Reshaping a nanobody against a mycobacterial NTF2 family protein

The target is a nuclear transport factor 2 (NTF2) family protein from Mycobacterium sp. URHB0044. Its site combines a largely polar helix face, neighboring strands and loops with several hydrophobic side chains, and a helix near the C terminus.

Target sequence: MGTTGWTEMSIDQTVTDYFSAVENGDFDALDRIYDANVRIWHNFSGATQPRDVNIDTLRQVSEEGSLNYAVLERRIVGDRVIQRHNVHFTSRAGATVTMPAAIFITVDNGRITEIDEYVDGAQASNVLTRLR

The binder is a nanobody of 121 residues, starting from this sequence: QVQLQESGGGLVQAGGSLRLSCAASGRIYMVLRMGWYRQAPGKERELVATISFFGLTDYADSVRGRFTIARDNAKNTVYLQMNSLNPEDTAVYYCNAAIQLVDRLGSYDYWGQGTQVTVSS

Predicted structure:
Amino acid sequence: MGTTGWTEMSIDQTVTDYFSAVENGDFDALDRIYDANVRIWHNFSGATQPRDVNIDTLRQVSEEGSLNYAVLERRIVGDRVIQRHNVHFTSRAGATVTMPAAIFITVDNGRITEIDEYVDGAQASNVLTRLR
Amino acid sequence: QVQLQESGGGLVQAGGSLRLSCAASGRIYMVLRMGWYRQAPGKERELVATISFFGLTDYADSVRGRFTIARDNAKNTVYLQMNSLNPEDTAVYYCNAAIQLVDRLGSYDYWGQGTQVTVSS
């Protein structure tokens, strides 16, 4: 009971460092923040990525533009962070798209062990509706 | 492995419209970029339009304002709506995608087999 506040501050800092590393393209930091056996899943994929595959995906995304996360709400429940945020992607030409999302992150001993993210792609869907 | 299947080509009179589709199938984590290229007889393959995973588009000048590219990320499918077609749009249209596979590093470019679009005057 006396260590609960310290554990929550450590979990919060780990997740804050994770988003900073993504935003800054600091893939060496991601390699340290991710557990060796981390599992990363998004609602737009049919499969879970291991650590090195996810970092490579983020590297490729960073070459097309930049990601920025606007946190709307974060809660810590045990070893998990539950967060609602907006993902902003800005292309090299300066065009921006915003995708609302919810993310669940499990932290163990200062390392991320699991990410589940639900991303709303409604802007692309609106264009498809107009093409119908 | 990965397959890109185009559909929607055909014969249309000038001023008409066609809609192409291309669906990617396989063990796919993410399709980073999808697009359409075309090749007319005796010419090099040229870019028509691309769309990023995040929905950002780019068009060749010759089609801007007439063609619209869109994608459905849940279906790994890209569409090309072609309006105000003219005979110079006659070509084989190829789907292209940069695909991140499950359990592998890197993305790979894949091509469809092509669909013929013929615009008569």

Every structure here is a computed model of the two proteins together, and every outcome is a prediction, not a measurement. Residues are numbered sequentially along each chain, not by an antibody scheme.

At the start, the binder's CDR1 loop lies by target His42, Phe44 and Gln49, CDR2 covers a hydrophobic patch around target Phe89, and CDR3 follows the target helix from Asp52 to Gln60. The framework meets the C-terminal helix. Each mutant is made from the running best and compared with it.

1. M30L in CDR1, with Q100D and L101V in CDR3, is predicted to be tolerated, ranking about level with the start. Leucine rests against target Phe44 as methionine did, and position 101 has no steady contact either way. Binder Asp100 keeps the hydrogen bond to target Thr57 and adds one to Gln60, but repulsion from target Asp56 may offset that gain. The starting design remains the running best.

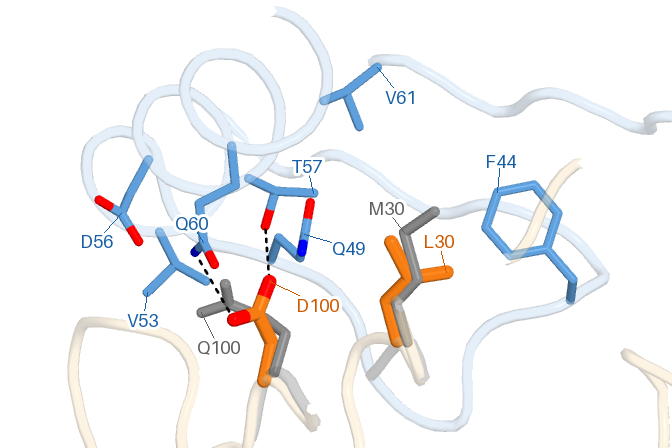
Q100D and M30L near target Phe44, Asp56, Thr57 and Gln60, with old side chains gray, new ones orange and target residues blue. Here and below, any dashes link polar atoms that lie close in one sampled model; only those that persist from model to model count as bonds in the text.

2. I28L in CDR1 ranks better and is carried forward. Either side chain only grazes the target near Gly46. The larger change is next door, where binder Tyr29 trades contacts with target His42 and Ser45 for a backbone hydrogen bond with Gly46 and packing against Thr48 and Pro50. The benefit may therefore come from how the loop settles.

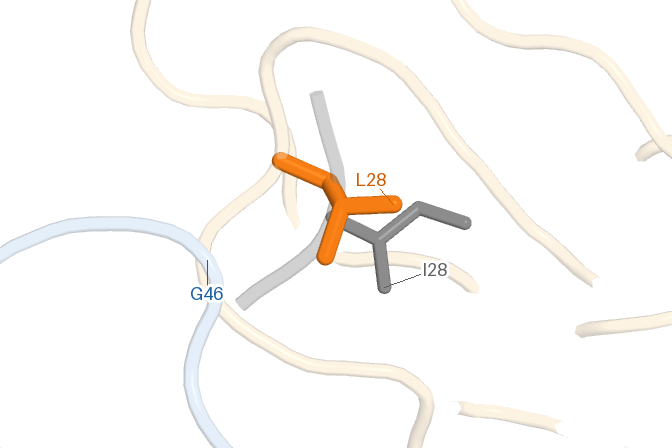
I28L beside target Gly46.

3. With Y29Q in CDR1, predicted binding is weaker. The tyrosine lay along target Ala47 through Pro50 and against Val53, with its backbone bonded to Gly46. Glutamine retains only the Val53 contact, and binder Gln100 loses a hydrogen bond to target Gln49. In this version of the loop, glutamine seems unable to replace the ring's broad surface, and tyrosine stays.

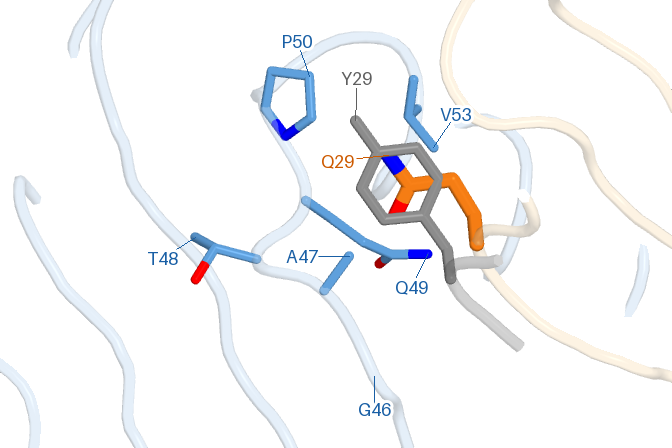
Y29Q with target Gly46 through Pro50 and Val53.

4. L56I in CDR2, with Q100L and L101Y in CDR3, is predicted to be advantageous. Binder Ile56 keeps target Val97 and exchanges Phe89 for Ser91 and Ala95. Binder Leu100 gives up glutamine's hydrogen bonds but lies against target Thr57 and Gln60, polar residues whose carbon atoms still offer a packing surface. Binder Tyr101 gains a backbone hydrogen bond to target Gln49. All three replacements are kept, though none can be credited alone.

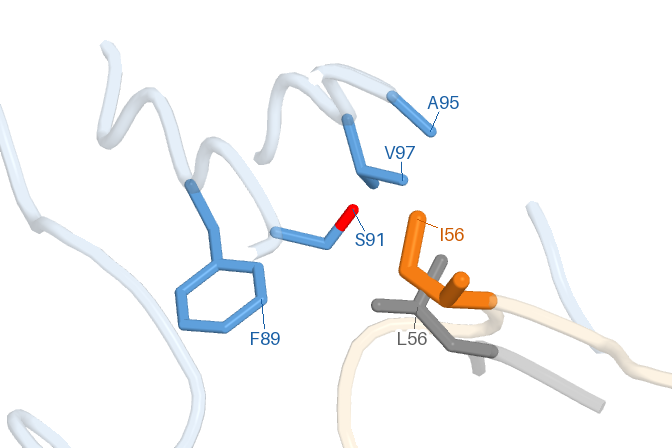
L56I among target Phe89, Ser91, Ala95 and Val97.

5. The mutant combining M30F in CDR1 with I99V and Y101L in CDR3 ranks lower. Phenylalanine meets target Phe44 and Val61 just as methionine did, and binder position 99 has no lasting contact before or after. Binder Leu101 loses the backbone bond to target Gln49, while binder Tyr29 sheds several packing contacts. Either loss could contribute, and the set is dropped.

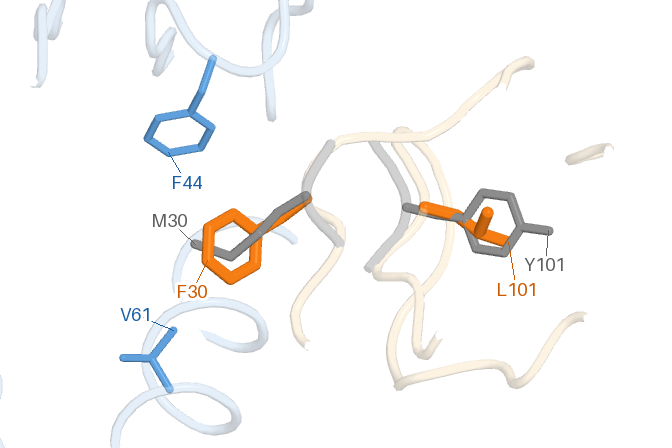
M30F and Y101L, with target Phe44 and Val61.

6. Y101T alone ranks worse than the running best. The backbone bond from this CDR3 position to target Gln49 disappears, and CDR1 shifts its contacts from target His42 and Phe44 toward Gly46 and Ala47. Threonine has the same backbone groups as tyrosine, so the tyrosine side chain probably helps indirectly, by positioning the loop.

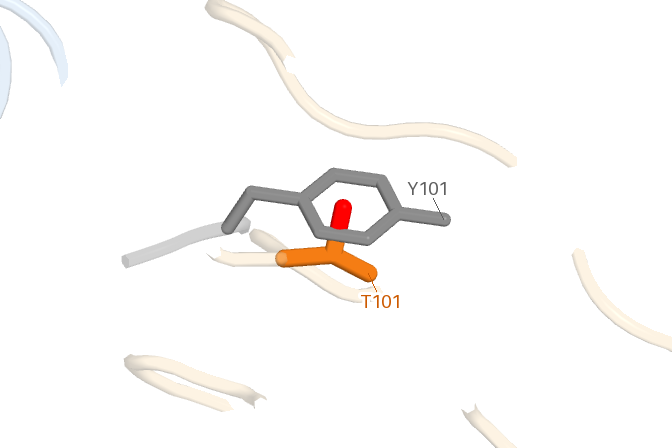
Y101T, with no target residue near enough to draw.

7. L32N in CDR1 is predicted to be severely damaging. Leucine sat against Gln60, Val61 and Glu64 on the target helix, whereas asparagine only brushes Gln60. Binder Tyr29 also loses its hold on target His42 and Phe44. Leucine and asparagine are broadly similar in shape, which suggests that nonpolar character is what matters here.

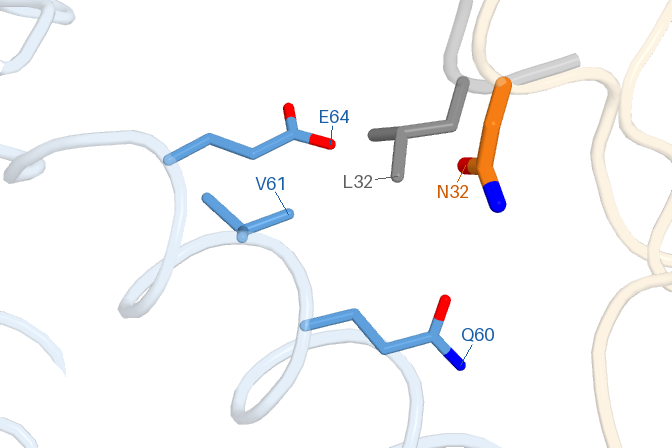
L32N facing target Gln60, Val61 and Glu64.

8. Predicted binding is much weaker with G106K in CDR3. Glycine made a backbone hydrogen bond to target Asp56. Lysine might seem a natural partner for that acid, yet it loses the bond and forms no salt bridge. A plausible reason is that the close approach depends on glycine's small size or its unusual backbone freedom.

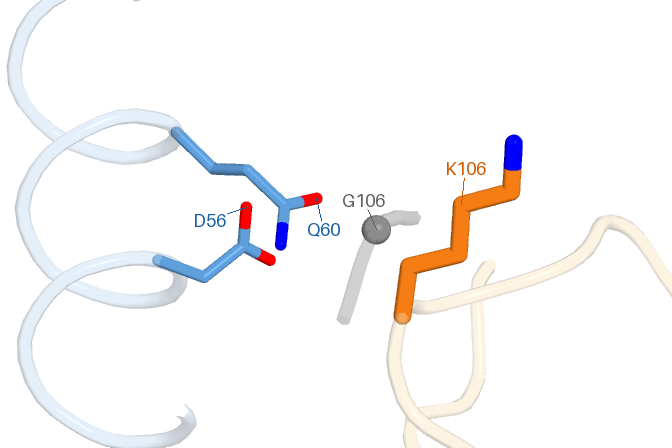
G106K near target Asp56 and Gln60.

9. Together, V102L, L105D and G106T in CDR3 rank far lower. Binder Val102 had touched target Ala47, binder Leu105 had covered target Asp52, Val53 and Asp56, and the glycine had bonded to Asp56. None of the new residues holds a steady contact. Placing aspartate near two target acids is probably unfavorable, although losing the glycine could explain much of the drop.

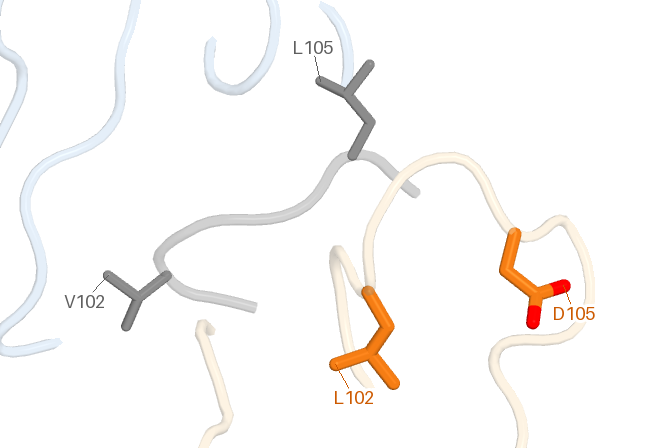
V102L and L105D, with the old binder laid onto the new pose and no target residue near enough to draw.

10. M30F, F54Y and L105M, one in each CDR, are jointly predicted to be damaging. Each position loses one target partner: Val61 for binder Phe30, Leu67 for binder Tyr54, and Asp52 for binder Met105. Tyrosine's hydroxyl may be poorly suited to the hydrophobic patch, but this mutant cannot separate that effect from the others.

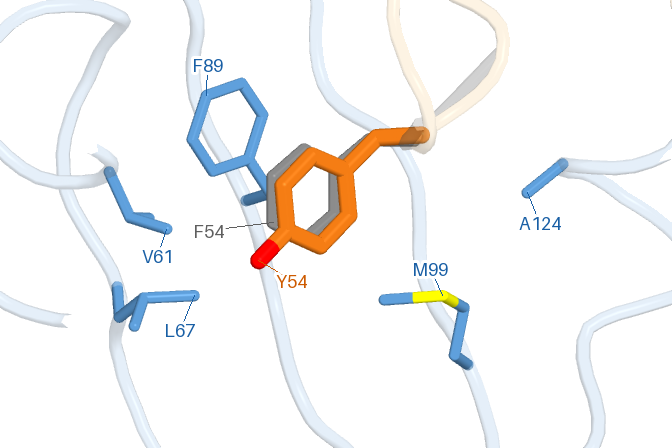
F54Y among target Val61, Leu67, Phe89, Met99 and Ala124.

11. On its own, L105N in CDR3 ranks worse. Leucine spread over target Asp52, Val53 and Asp56, while asparagine finds no stable partner. Despite the two acids, this part of the helix appears to favor a nonpolar side chain that can cover the valine and the carbon atoms around it.

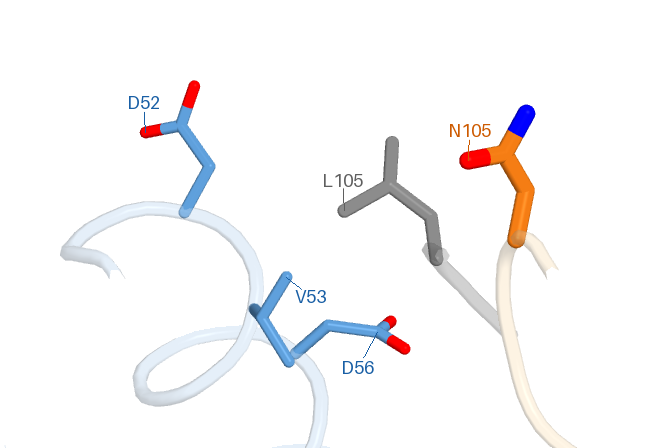
L105N beside target Asp52, Val53 and Asp56.

12. L100K in CDR3 gives weaker predicted binding. Lysine forms a salt bridge with target Asp56 and still touches Thr57, but leucine's contact with Gln60 is gone. Binder Tyr29 and Leu32 also lose contacts with the helix. The ion pair may not repay the lost packing and the cost of stripping water from two charges.

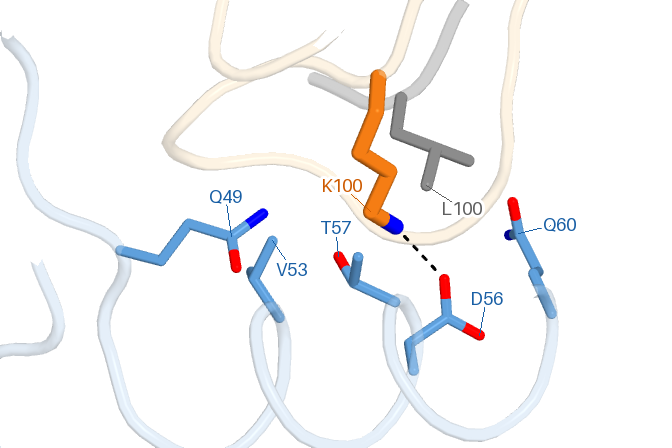
L100K with target Asp56, Thr57, Gln60 and their neighbors.

13. S107T in CDR3 leaves the ranking essentially unchanged. Threonine hydrogen bonds to target Gln60, which serine only skims in the running best. Meanwhile, binder Leu32 loses its packing with that glutamine and binder Leu100 with target Thr57. Gains and losses may cancel, and the replacement is not kept.

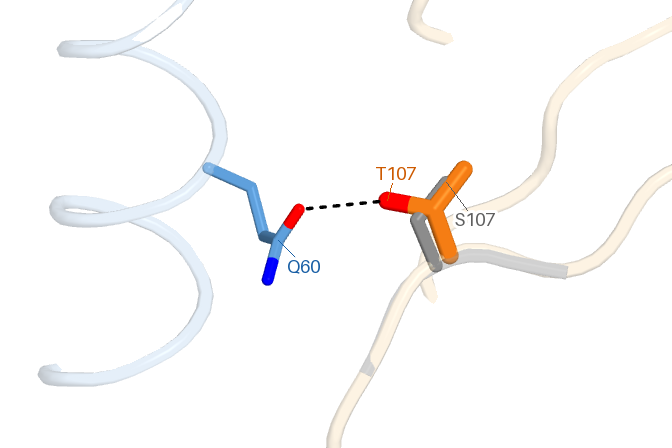
S107T next to target Gln60.

14. With Y101R in CDR3, the design ranks lower. Arginine makes no persistent target contact, and the backbone bond to target Gln49 is lost, as it was with leucine and threonine. A long side chain is apparently not enough, so the aromatic ring may be what supports this loop shape.

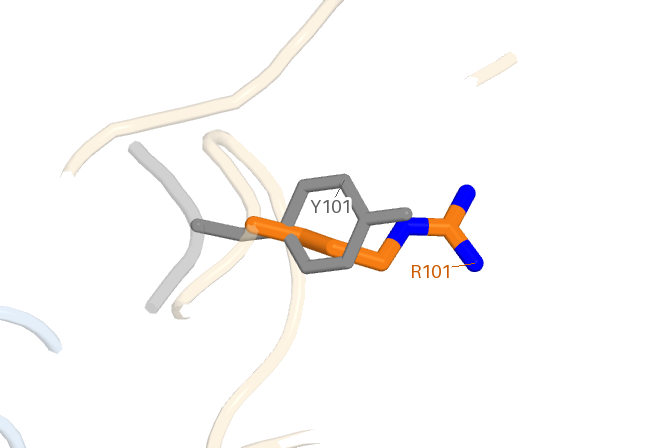
Y101R, with no target residue within drawing range.

15. Predicted binding is stronger with S107M, which joins the running best. Methionine lies against target Gln60, where serine made only glancing contact, and no other contacts change. Its flexible, nonpolar chain seems to gain more from covering the glutamine than threonine did from hydrogen bonding to it.

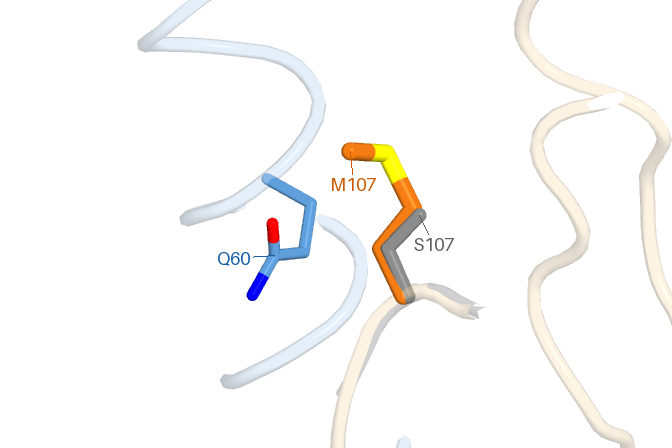
S107M next to target Gln60.

16. Y29Q, now made in the updated running best, ranks far worse. Here tyrosine had hydrogen bonded to target His42 and nestled against it, Phe44, Ser45 and Gln49. The mutant cannot be placed reliably on the target, so there are no trustworthy new contacts to explain the result.

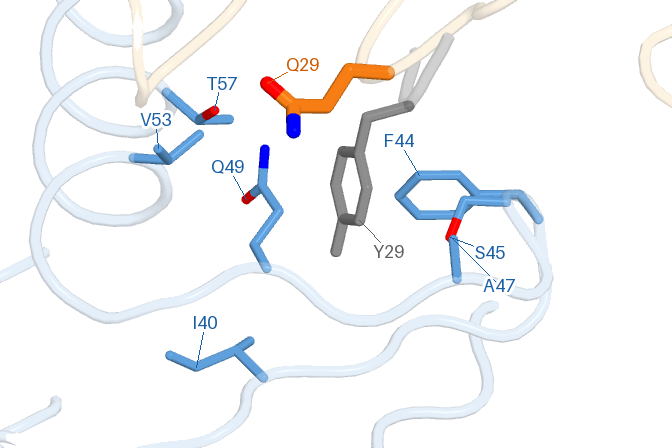
Y29Q laid onto the earlier design's pose, near target Phe44, Ser45 and Gln49.

17. L100F in CDR3 is predicted to be highly damaging. Leucine fitted against target Thr57 and Gln60, but with phenylalanine the modeled binding arrangement is uncertain. The rigid ring may be too bulky for this spot, though contacts cannot confirm that. Leucine stays.

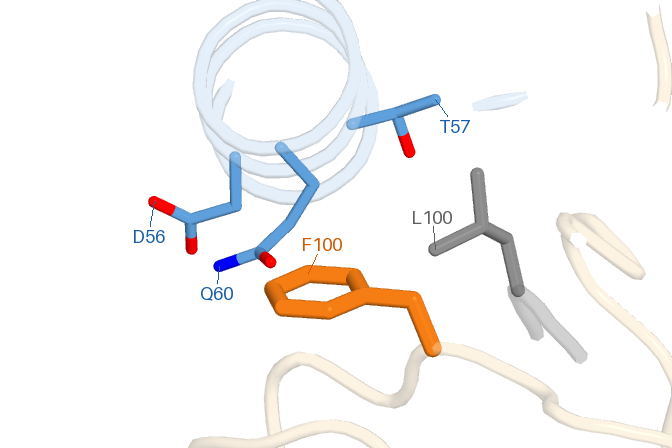
L100F with target Asp56, Thr57 and Gln60.

18. L28I and Y29Q in CDR1, with I51V in CDR2, rank higher and are carried forward. Binder Gln29 gives up some of tyrosine's packing, but hydrogen bonds to both target His42 and Ser45 and still rests against Gln49. Binder Ile28 only grazes target Ser45, and position 51 has no steady contact before or after. Since Y29Q alone ranks lower twice, one or both companions probably help position the glutamine, though the contacts do not show how.

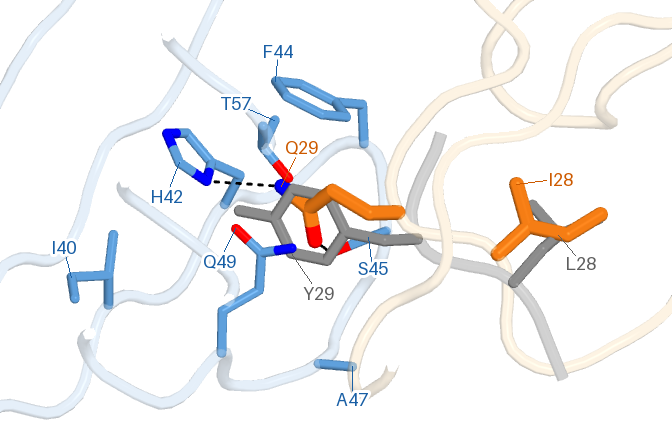
Y29Q and L28I near target His42, Phe44, Ser45 and Gln49.

This last mutant is the overall best, ranking far better than the start with a confidently predicted interface. It carries Y29Q, I51V, L56I, Q100L, L101Y and S107M, while position 28 is back to isoleucine.

Final sequence: QVQLQESGGGLVQAGGSLRLSCAASGRIQMVLRMGWYRQAPGKERELVATVSFFGITDYADSVRGRFTIARDNAKNTVYLQMNSLNPEDTAVYYCNAAILYVDRLGMYDYWGQGTQVTVSS

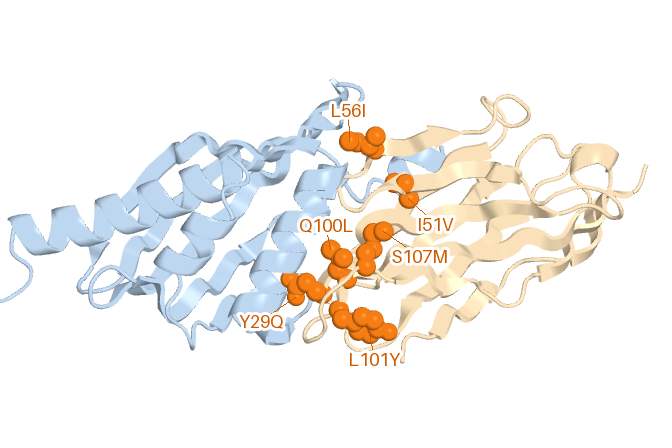
The final complex, with the target pale blue, the binder pale orange and side chains that differ from the start as orange spheres.

Against this target, the predictions favor nonpolar side chains along the polar helix. Binder Leu32 meets target Glu64, binder Leu100 covers target Thr57 and Gln60, and binder Leu105 covers target Val53 and Asp56. Methionine is favored at binder position 107, although its packing does not persist in the final model. CDR3 also makes two backbone hydrogen bonds, from Tyr101 to target Gln49 and from Gly106 to target Asp56, and every replacement tried for that tyrosine or glycine loses the bond.

Elsewhere, the favored design covers the target's hydrophobic patch around Phe89 with binder Phe54 and Ile56, and target Phe44 with binder Met30 and Phe53. Binder position 29 suits tyrosine, or glutamine when accompanied by Ile28 and Val51. Framework contacts with target Ser125, Val127 and Leu131, and a salt bridge from binder Arg33 to target Glu64, also appear in the model, but no mutant tests them directly.

The predictions argue against asparagine at binder positions 32 and 105, lysine or phenylalanine at 100, and adding a side chain at 106. Neither lysine placed near target Asp56 helps, so at this site they favor close packing and a preserved loop shape over added charge pairing.